# Mutating a minibinder against an HTH LytTR-type domain

The starting design is an 88-residue minibinder aimed at an HTH LytTR-type domain-containing protein from Carnobacteriaceae.

Target sequence: MKLILQENKNLKETIIDITYNVLDRRVKKIIEMVETQSVQLEGRKEEQFYLLNSSDIYYIESVDSLSFLYKESDVFESKEKLYILESILKESSFIRINKSTLLNMDYLESVYPLPNYRLGAKLKNKETLIISRHYLKDIKQYTKI

Starting binder: MEFEVNEKYTSPSGLEVFVKKIRFSESLNEIEVDFILDGKDYTLYMERDPETGKYKRAYYYNEEGEIRYLLMSIVYYMIKLVEKYANQ

Co-folded model of the target and the binder:
């Protein structure tokens, strides 16, 4: 695999151009990395504002029109509503798993069955969340790969 | 002070907790809540700011001793319980 880098300070955005003979696993990995994007989110904790990288956030819960951003061992408040955060994160690994929760699929460890066609989602930090029936379709594309 | 609660709560997302006991420090500003989540026993530690009445922290230790935070929907329920028993 040959890499060519060219600087052009006139570009408005970075261009990645991939020429390949076979769409193999290595090329697919590069494509996936390019298509999955991380964004900065503003969080509040103890009257202070922080810039958070979405790739560090495990999940987001909405309660009473506030959103809470969960890192591995920390939680921050966002004033953005869940549907707005969902829109901001549409090009990332975040998927809605129930009415109140967005999950970063990069931190999903496993799923297991629960009553009423739900799944338990075990995260890499040992936490558990609920995937409701309505959202199962979106989860299957990650857990089958 | 210590109170037996023995109450089940289901969050809007469907996650269940069973609250066993609430323990207050003498100041009433340091609170411990014994609860069951996913069949396992944990203790939630909460700090109340005596000047503002706001709860500053609410965290528990998982089985590996690592700090974790409950869903805020569950924390708000826990605060409601704590306030109820603090008036007794």
């Amino acid at each position: 695999m040959k890499l060519i880098l060219q600087e052009n300070k006139n570009l408005k955005e970075t261009i990645i151009d991939i020429t390949y003979n076979v769409l193999d696993r290595r090329v697919k990995k590069i494509i996936e990395m390019v298509e999955t994007q991380s964004v900065q989110l503003e969080g509040r904790k103890e009257e202070q504002f922080y810039l958070l990288n979405s790739s560090d956030i495990y999940y987001i819960e909405s309660v009473d029109s506030l959103s809470f951003l969960y890192k591995e061992s920390d939680v921050f408040e966002s004033k953005e509503k869940l549907y707005i955060l969902e829109s901001i994160l549409k090009e990332s690994s975040f998927i809605r798993i129930n009415k109140s929760t967005l999950l970063n699929m990069d931190y999903l460890e496993s799923v297991y069955p629960l009553p009423n066609y739900r799944l338990g989602a075990k995260l890499k930090n040992k936490e558990t969340l609920i995937i409701s029936r309505h959202y199962l379709k979106d989860i299957k594309q990650y857990t089958k790969i | 002070m210590e109170f037996e609660v023995n109450e089940k709560y289901t969050s809007p997302s469907g996650l269940e907790v069973f609250v066993k006991k609430i323990r207050f420090s003498e100041s009433l500003n340091e609170i411990e809540v014994d609860f069951i989540l996913d069949g396992k026993d944990y203790t939630l530690y909460m700090e109340r700011d005596p000047e503002t009445g706001k709860y500053k922290r609410a965290y528990y230790y998982n089985e590996e001793g690592e700090i974790r935070y409950l869903l805020m929907s569950i924390v708000y329920y826990m605060i409601k319980l704590v306030e109820k028993y603090a008036n007794q």

The binder sits against the target mainly through its last strand, the following loop and the start of its helix. Binder Ile67, Leu70, Met72 and Ser73 make backbone hydrogen bonds along target Ser73, Tyr70 and Glu61. Binder Arg68 reaches toward target Asn125 and Glu127, while binder Tyr69, Leu71, Met72 and Tyr76 rest on the neighboring surface. Off to one side, binder Leu15 touches target Ile130.

All structures and binding effects here are computed, not measured. Each step mutates the best design so far, called the parent.

## Step 1: L15Q/V33I/Y69K

For this binder, L15Q/V33I/Y69K is predicted to help binding. Loop residue Lys69 keeps the tyrosine's contacts with target Tyr70, Asp74 and Val75, gives up target Ser73, and adds a salt bridge to Asp74. Lysine suits this spot chemically, offering a greasy stem and a positive tip.

On a binder strand, Gln15 trades contact with target Ile130 for a hydrogen bond to the target Thr128 backbone. Position 33 has no lasting contact before or after. The credit can't be divided, and all three mutations carry forward.

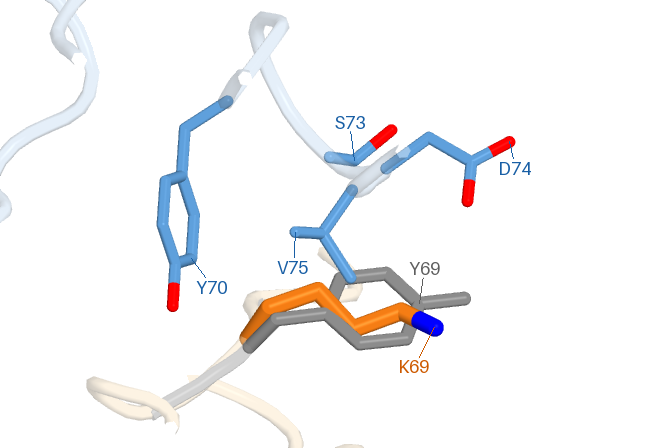
Y69K beside target Tyr70, Ser73, Asp74 and Val75, with the old side chain gray, the new one orange and target residues blue. Throughout, dashed lines are the polar contacts of just the one model drawn; the text goes by what most predictions agree on, which may be fewer bonds.

## Step 2: M72F/Y76R

Against the parent, M72F/Y76R is predicted to leave a much poorer binder. In the helix, Phe72 keeps the methionine's backbone bonds and its contact with target Phe68, and also reaches target Val63. Arg76 leaves Val63 for a salt bridge with target Asp64, and binder Ser73 loses Val63 too. My inference is that a new charge pair doesn't make up for disturbing this hydrophobic patch. The parent stays.

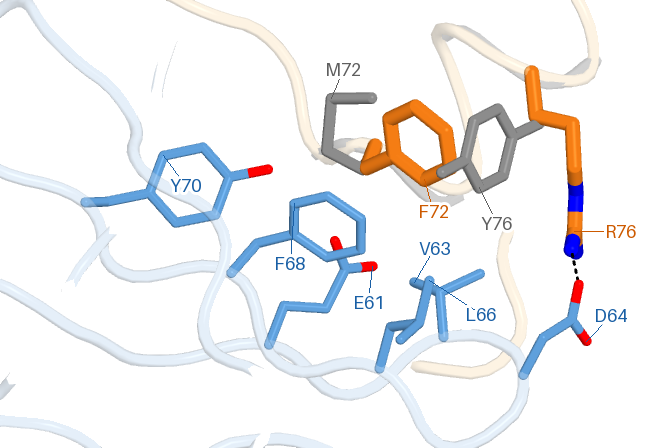
M72F/Y76R with target Glu61, Val63, Asp64, Phe68 and Tyr70.

## Step 3: S11A/K56R

From what the model says, S11A/K56R likely enhances binding. Both are strand positions, and neither holds a contact with the target in either form. Nearby, the backbone of binder Ser13 gains a hydrogen bond to target Asn98. Ala11 might shift that loop, but the contacts don't establish a cause. Both mutations are kept.

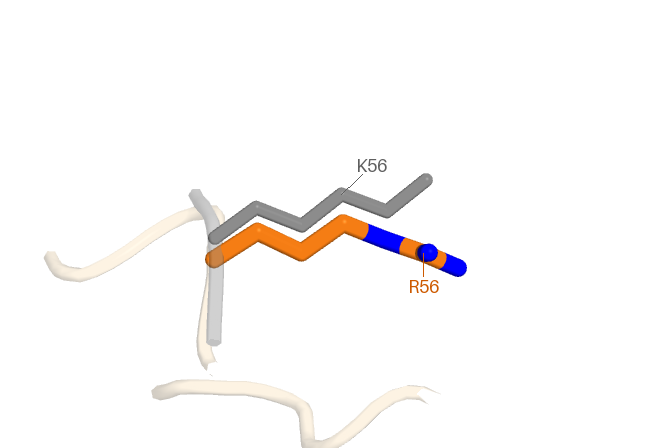
K56R, with no target residue close enough to be drawn.

## Step 4: I67T/L71H

Here's my read on the prediction for I67T/L71H: probably a large loss in affinity. The model can't place this binder reliably, so there are no new contacts to inspect. In the parent, Ile67 bonds through its backbone to target Ser73, and Leu71 lies against target Tyr59 and Glu61. Both replacements are more polar, which may weaken the fit. Neither is kept.

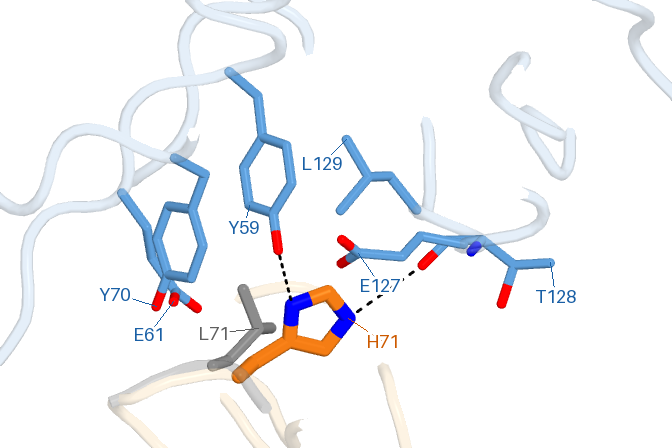
L71H with target Tyr59, Glu61, Tyr70 and Leu129.

## Step 5: F24L/D38Y

Per the model, F24L/D38Y probably boosts affinity for the target. Binder Asp38, in a loop, hydrogen-bonds to target Thr128. Tyr38 bonds to that residue's backbone and also lies against Thr128 and Ile130, so the ring plausibly adds burial while preserving a polar link. Strand position 24 stays off the interface.

The gain comes even though binder Lys69 loses its salt bridge and binder Arg68 now sits near the similarly charged target Lys126. This becomes the parent.

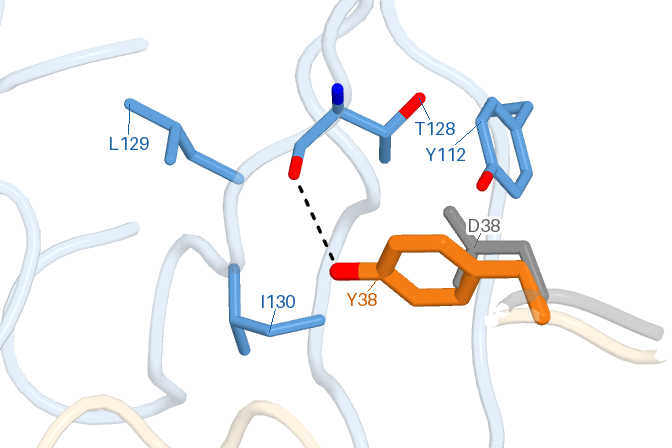
D38Y with target Tyr112, Thr128, Leu129 and Ile130.

## Step 6: L71S/Y76L

With L71S/Y76L, predicted binding goes down sharply. No dependable binding arrangement emerges. Serine removes most of the side chain that meets target Tyr59 and Glu61, and leucine replaces the ring that now covers target Val63 and Phe68. Shrinking both probably leaves too little buried surface. The pair is dropped.

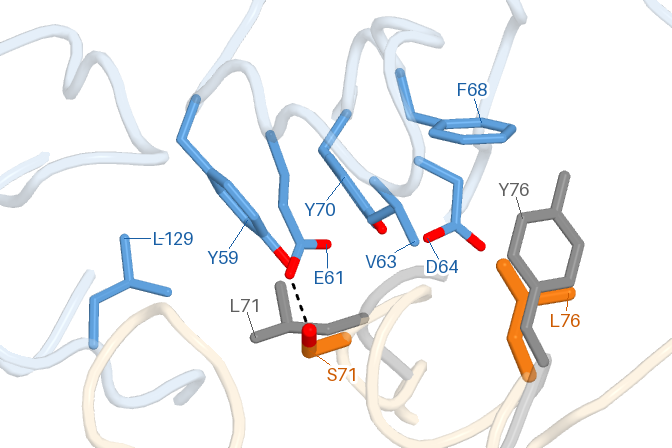
L71S/Y76L with target Tyr59, Glu61, Val63 and Phe68.

## Step 7: I67V/K69L

For this binder, I67V/K69L is expected to hinder binding. Val67 only grazes target Ser73, without the isoleucine's backbone hydrogen bond. Leu69 keeps the lysine's neighbors and adds target Ser73, while binder Glu64 loses target Lys126. A side-chain change can evidently cost a backbone bond, perhaps by shifting the strand. The parent is unchanged.

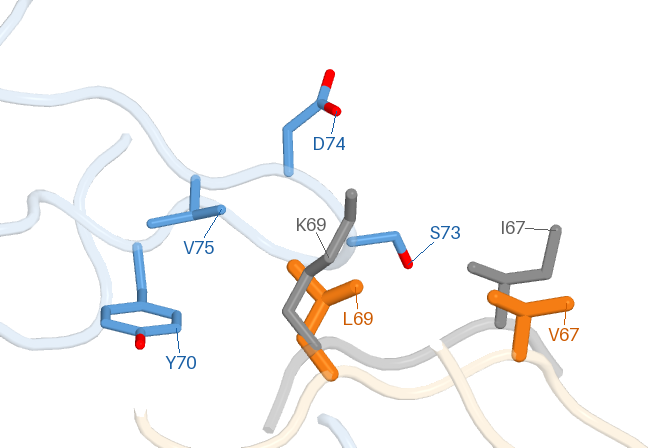
I67V/K69L with target Tyr70, Ser73, Asp74 and Val75.

## Step 8: S13A/R68N

S13A/R68N is predicted to make a far poorer binder than the parent. Arg68 spans two parts of the target, hydrogen-bonding to Ser73 and the Asn125 backbone while lying along Glu127. The shorter Asn68 merely brushes target Glu72 and Ser73.

Ala13 swaps backbone bonds with target Asn98 and Ser100 for one with Ile130, and binder Gln15 and Tyr38 lose some of their hold on that strand. With both regions rearranged, either mutation could be responsible. Both are discarded.

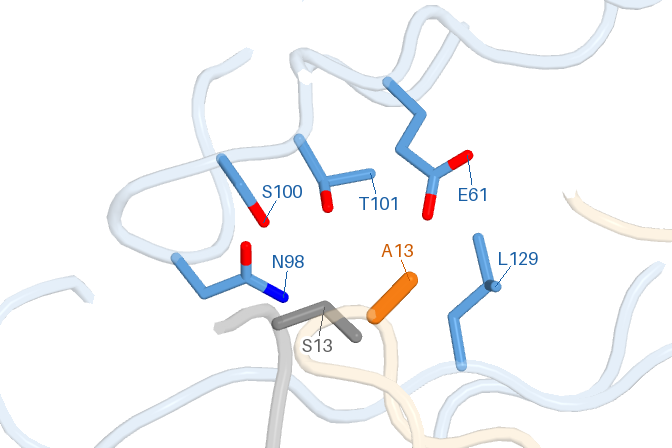
S13A with target Asn98, Ser100, Thr101 and Leu129.

## Step 9: N62E/R68L

The model says N62E/R68L likely diminishes binding a great deal. Binder Asn62 only skims target Asn125 and Lys126, and Glu62 makes no lasting contact. Leu68 touches Lys126, but its side chain cannot make the arginine's hydrogen bonds. Binder Ile67 and Tyr38 lose their bonds too, suggesting that Arg68 helps position its surroundings. The parent stands.

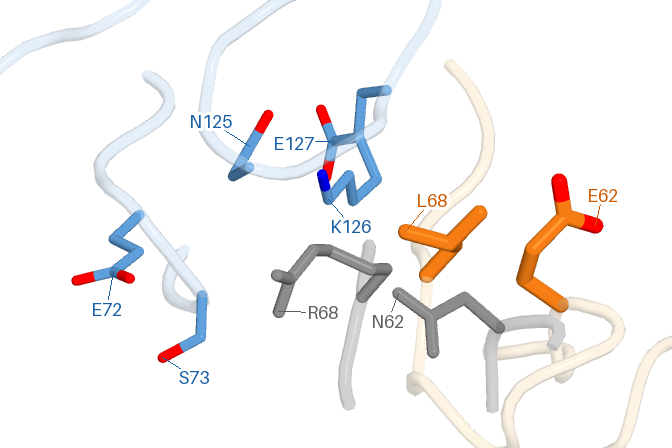
N62E/R68L with target Glu72, Ser73, Asn125, Lys126 and Glu127.

## Step 10: P12I/L71M

My read on P12I/L71M is a probable loss in computed affinity. Loop position 12 stays at the fringe of target Lys99 and Ser100. Met71 keeps target Tyr59 and Glu61 and extends to Leu129. However, binder Ser13 loses its bond to Ser100, and binder Glu64 and Glu66 let go of target Lys126. Removing proline may loosen the loop, so methionine can't be blamed alone. Neither carries forward.

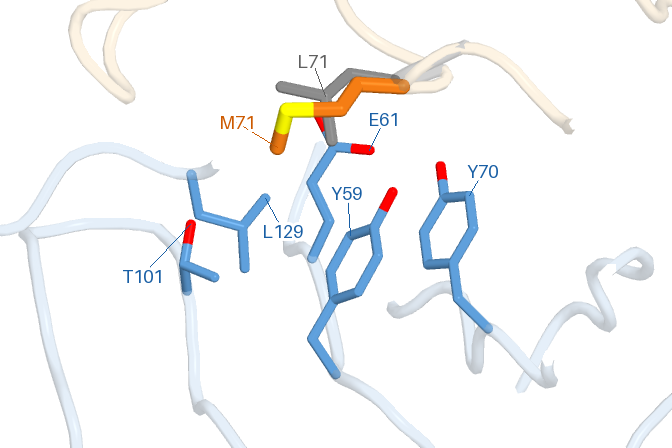
L71M with target Tyr59, Glu61, Tyr70 and Leu129.

## Step 11: G14A/L70I/S73E

Per the model, G14A/L70I/S73E probably lowers affinity substantially. Binder Ser73 hydrogen-bonds to target Glu61 through both backbone and side chain. Glu73 keeps only the backbone bond and sets one negative charge beside another, a likely penalty.

Ile70 loses the leucine's backbone bond to target Tyr70. Ala14 gains firmer contact with target Ile130, but neighboring binder Ser13 loses its bonds. All three are rejected.

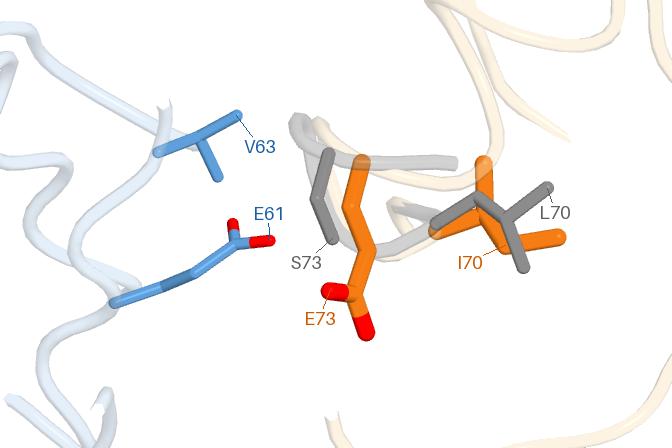
L70I/S73E with target Glu61 and Val63.

## Step 12: R68N/Y76D

Predicted binding falls steeply with R68N/Y76D. Asn68 retains the target Asn125 backbone bond and Glu127 contact, but not the link to target Ser73. Asp76 hardly reaches target Val63 and leaves Phe68, as one might expect of a short, charged group at a hydrophobic patch. Binder Ile67 and Ser73 also lose their backbone bonds. The parent stays.

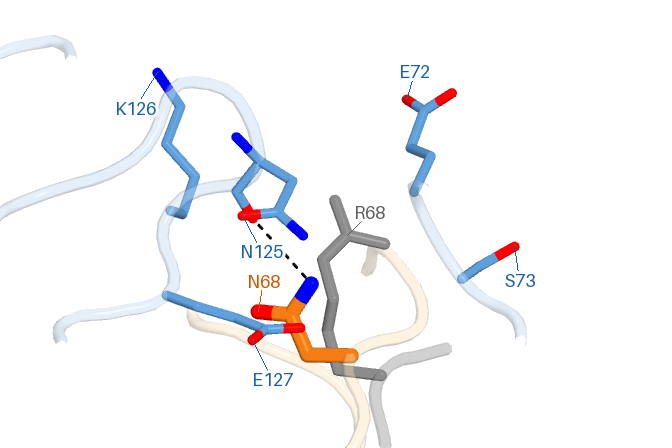
R68N with target Glu72, Ser73, Asn125, Lys126 and Glu127.

## Step 13: M72Y/S73K

M72Y/S73K is predicted to hinder binding badly. The model finds no trustworthy placement for it. Lysine might look like a partner for target Glu61, but both mutations add bulk where the helix backbone bonds directly to that residue. Crowding is a reasonable guess, though there are no contacts to confirm it. Both are dropped.

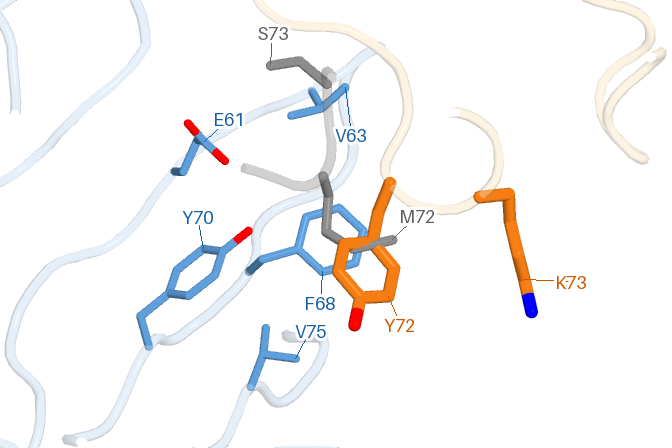
M72Y/S73K with target Glu61, Val63, Phe68, Tyr70 and Val75.

## Step 14: Y38D/I67Q

Compared with the parent, Y38D/I67Q is predicted to give a poorer binder. Restoring Asp38 leaves a hydrogen bond to target Thr128 but removes the ring's contact with Thr128 and Ile130. Gln67 loses the backbone bond to target Ser73, and binder Arg68 loses its bond there too. This fits a benefit from Tyr38 without isolating it. The parent is retained.

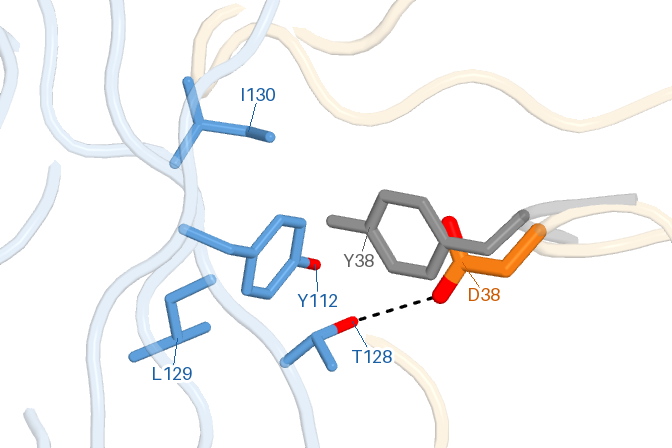
Y38D with target Tyr112, Thr128, Leu129 and Ile130.

## Step 15: E66R/R68L

Going by the model, E66R/R68L likely weakens binding greatly. Reversing the charge at strand position 66 removes a salt bridge to target Lys126. Leu68 makes only glancing contact with target Asn125 through Glu127, and binder Ile67 and Tyr38 again lose their hydrogen bonds. Moving the arginine along the strand apparently doesn't replace its role. Neither is kept.

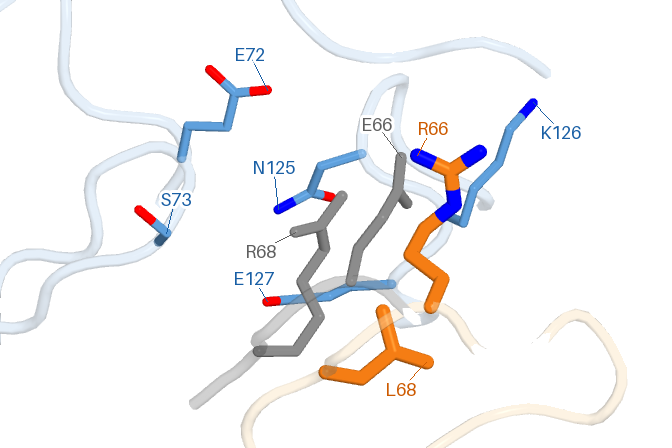
E66R/R68L with target Glu72, Ser73, Asn125, Lys126 and Glu127.

## Step 16: R57K/R68L/L71V

I read the prediction for R57K/R68L/L71V as a probable large drop in affinity. Lys57, in a loop, fails to keep the arginine's salt bridge to target Glu46. Val71 still meets target Tyr59 and Glu61. Leu68 again touches only target Lys126, while binder Glu64, Glu66 and Ile67 lose their contacts. The recurring loosening points toward position 68, though the other mutations may contribute. The parent stands.

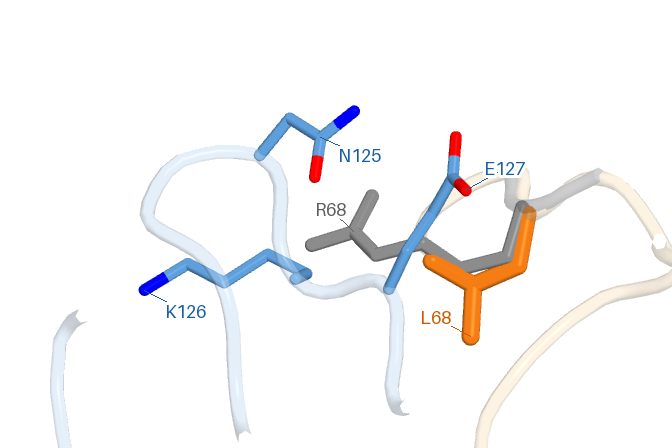
R68L near target Asn125, Lys126 and Glu127, with the old binder laid onto the new pose.

## Step 17: Q15M/R68N

Per the model, Q15M/R68N probably cuts affinity heavily. Met15 loses the bond to the target Thr128 backbone and only skims that strand. Asn68 bonds to the target Lys126 backbone and touches Glu127, but again doesn't span to target Ser73. Binder Tyr38 and Ile67 lose their hydrogen bonds, and binder Glu66 its salt bridge. The pair is discarded.

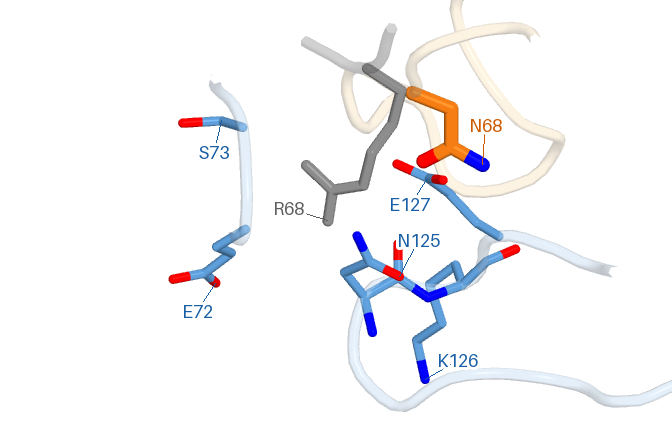
R68N with target Glu72, Ser73, Asn125, Lys126 and Glu127.

## The best design and what this target wants

The best design comes from step 5 and carries S11A/L15Q/F24L/V33I/D38Y/K56R/Y69K. It is predicted to bind far better than the start, with a confidently modelled interface.

Final binder: MEFEVNEKYTAPSGQEVFVKKIRLSESLNEIEIDFILYGKDYTLYMERDPETGKYRRAYYYNEEGEIRKLLMSIVYYMIKLVEKYANQ

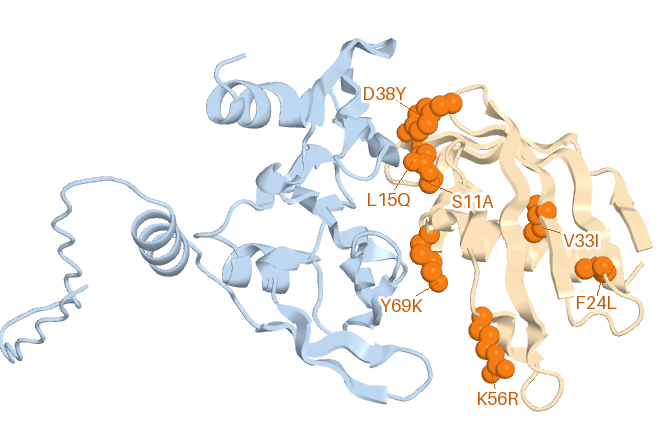
The whole final complex, with the target pale blue, the binder pale orange and side chains that differ from the start as orange spheres.

The predictions favor preserving binder residues 67 to 73, whose backbone bonds run along target Ser73, Tyr70 and Glu61. Since mutations always come in groups, the individual preferences are inferences.

Position 68 appears to need arginine's reach and hydrogen bonding, even with target Lys126 nearby. Every variant with asparagine or leucine there is predicted to be far worse. Ile67 and Leu70 go with intact backbone bonds, and position 73 favors a small hydrogen-bond donor for target Glu61. The favored hydrophobic contacts are Leu71 against target Tyr59, Met72 against target Phe68, and Tyr76 over target Val63 and Phe68. Lysine suits position 69, although its salt bridge seems dispensable.

Around that core, the predictions favor polar Gln15 and aromatic Tyr38 along target Thr128 to Ile130, and the Pro12–Gly14 segment left intact beside target Asn98 and Ser100. They also favor binder Glu66 opposite target Lys126 and binder Arg57 opposite target Glu46.

The changes to avoid are aromatic rings at 72, long charged side chains at 73, polar residues at 71, and giving up the ring at 76. Also be wary of any new side-chain contact that arrives at the cost of a backbone bond in the core.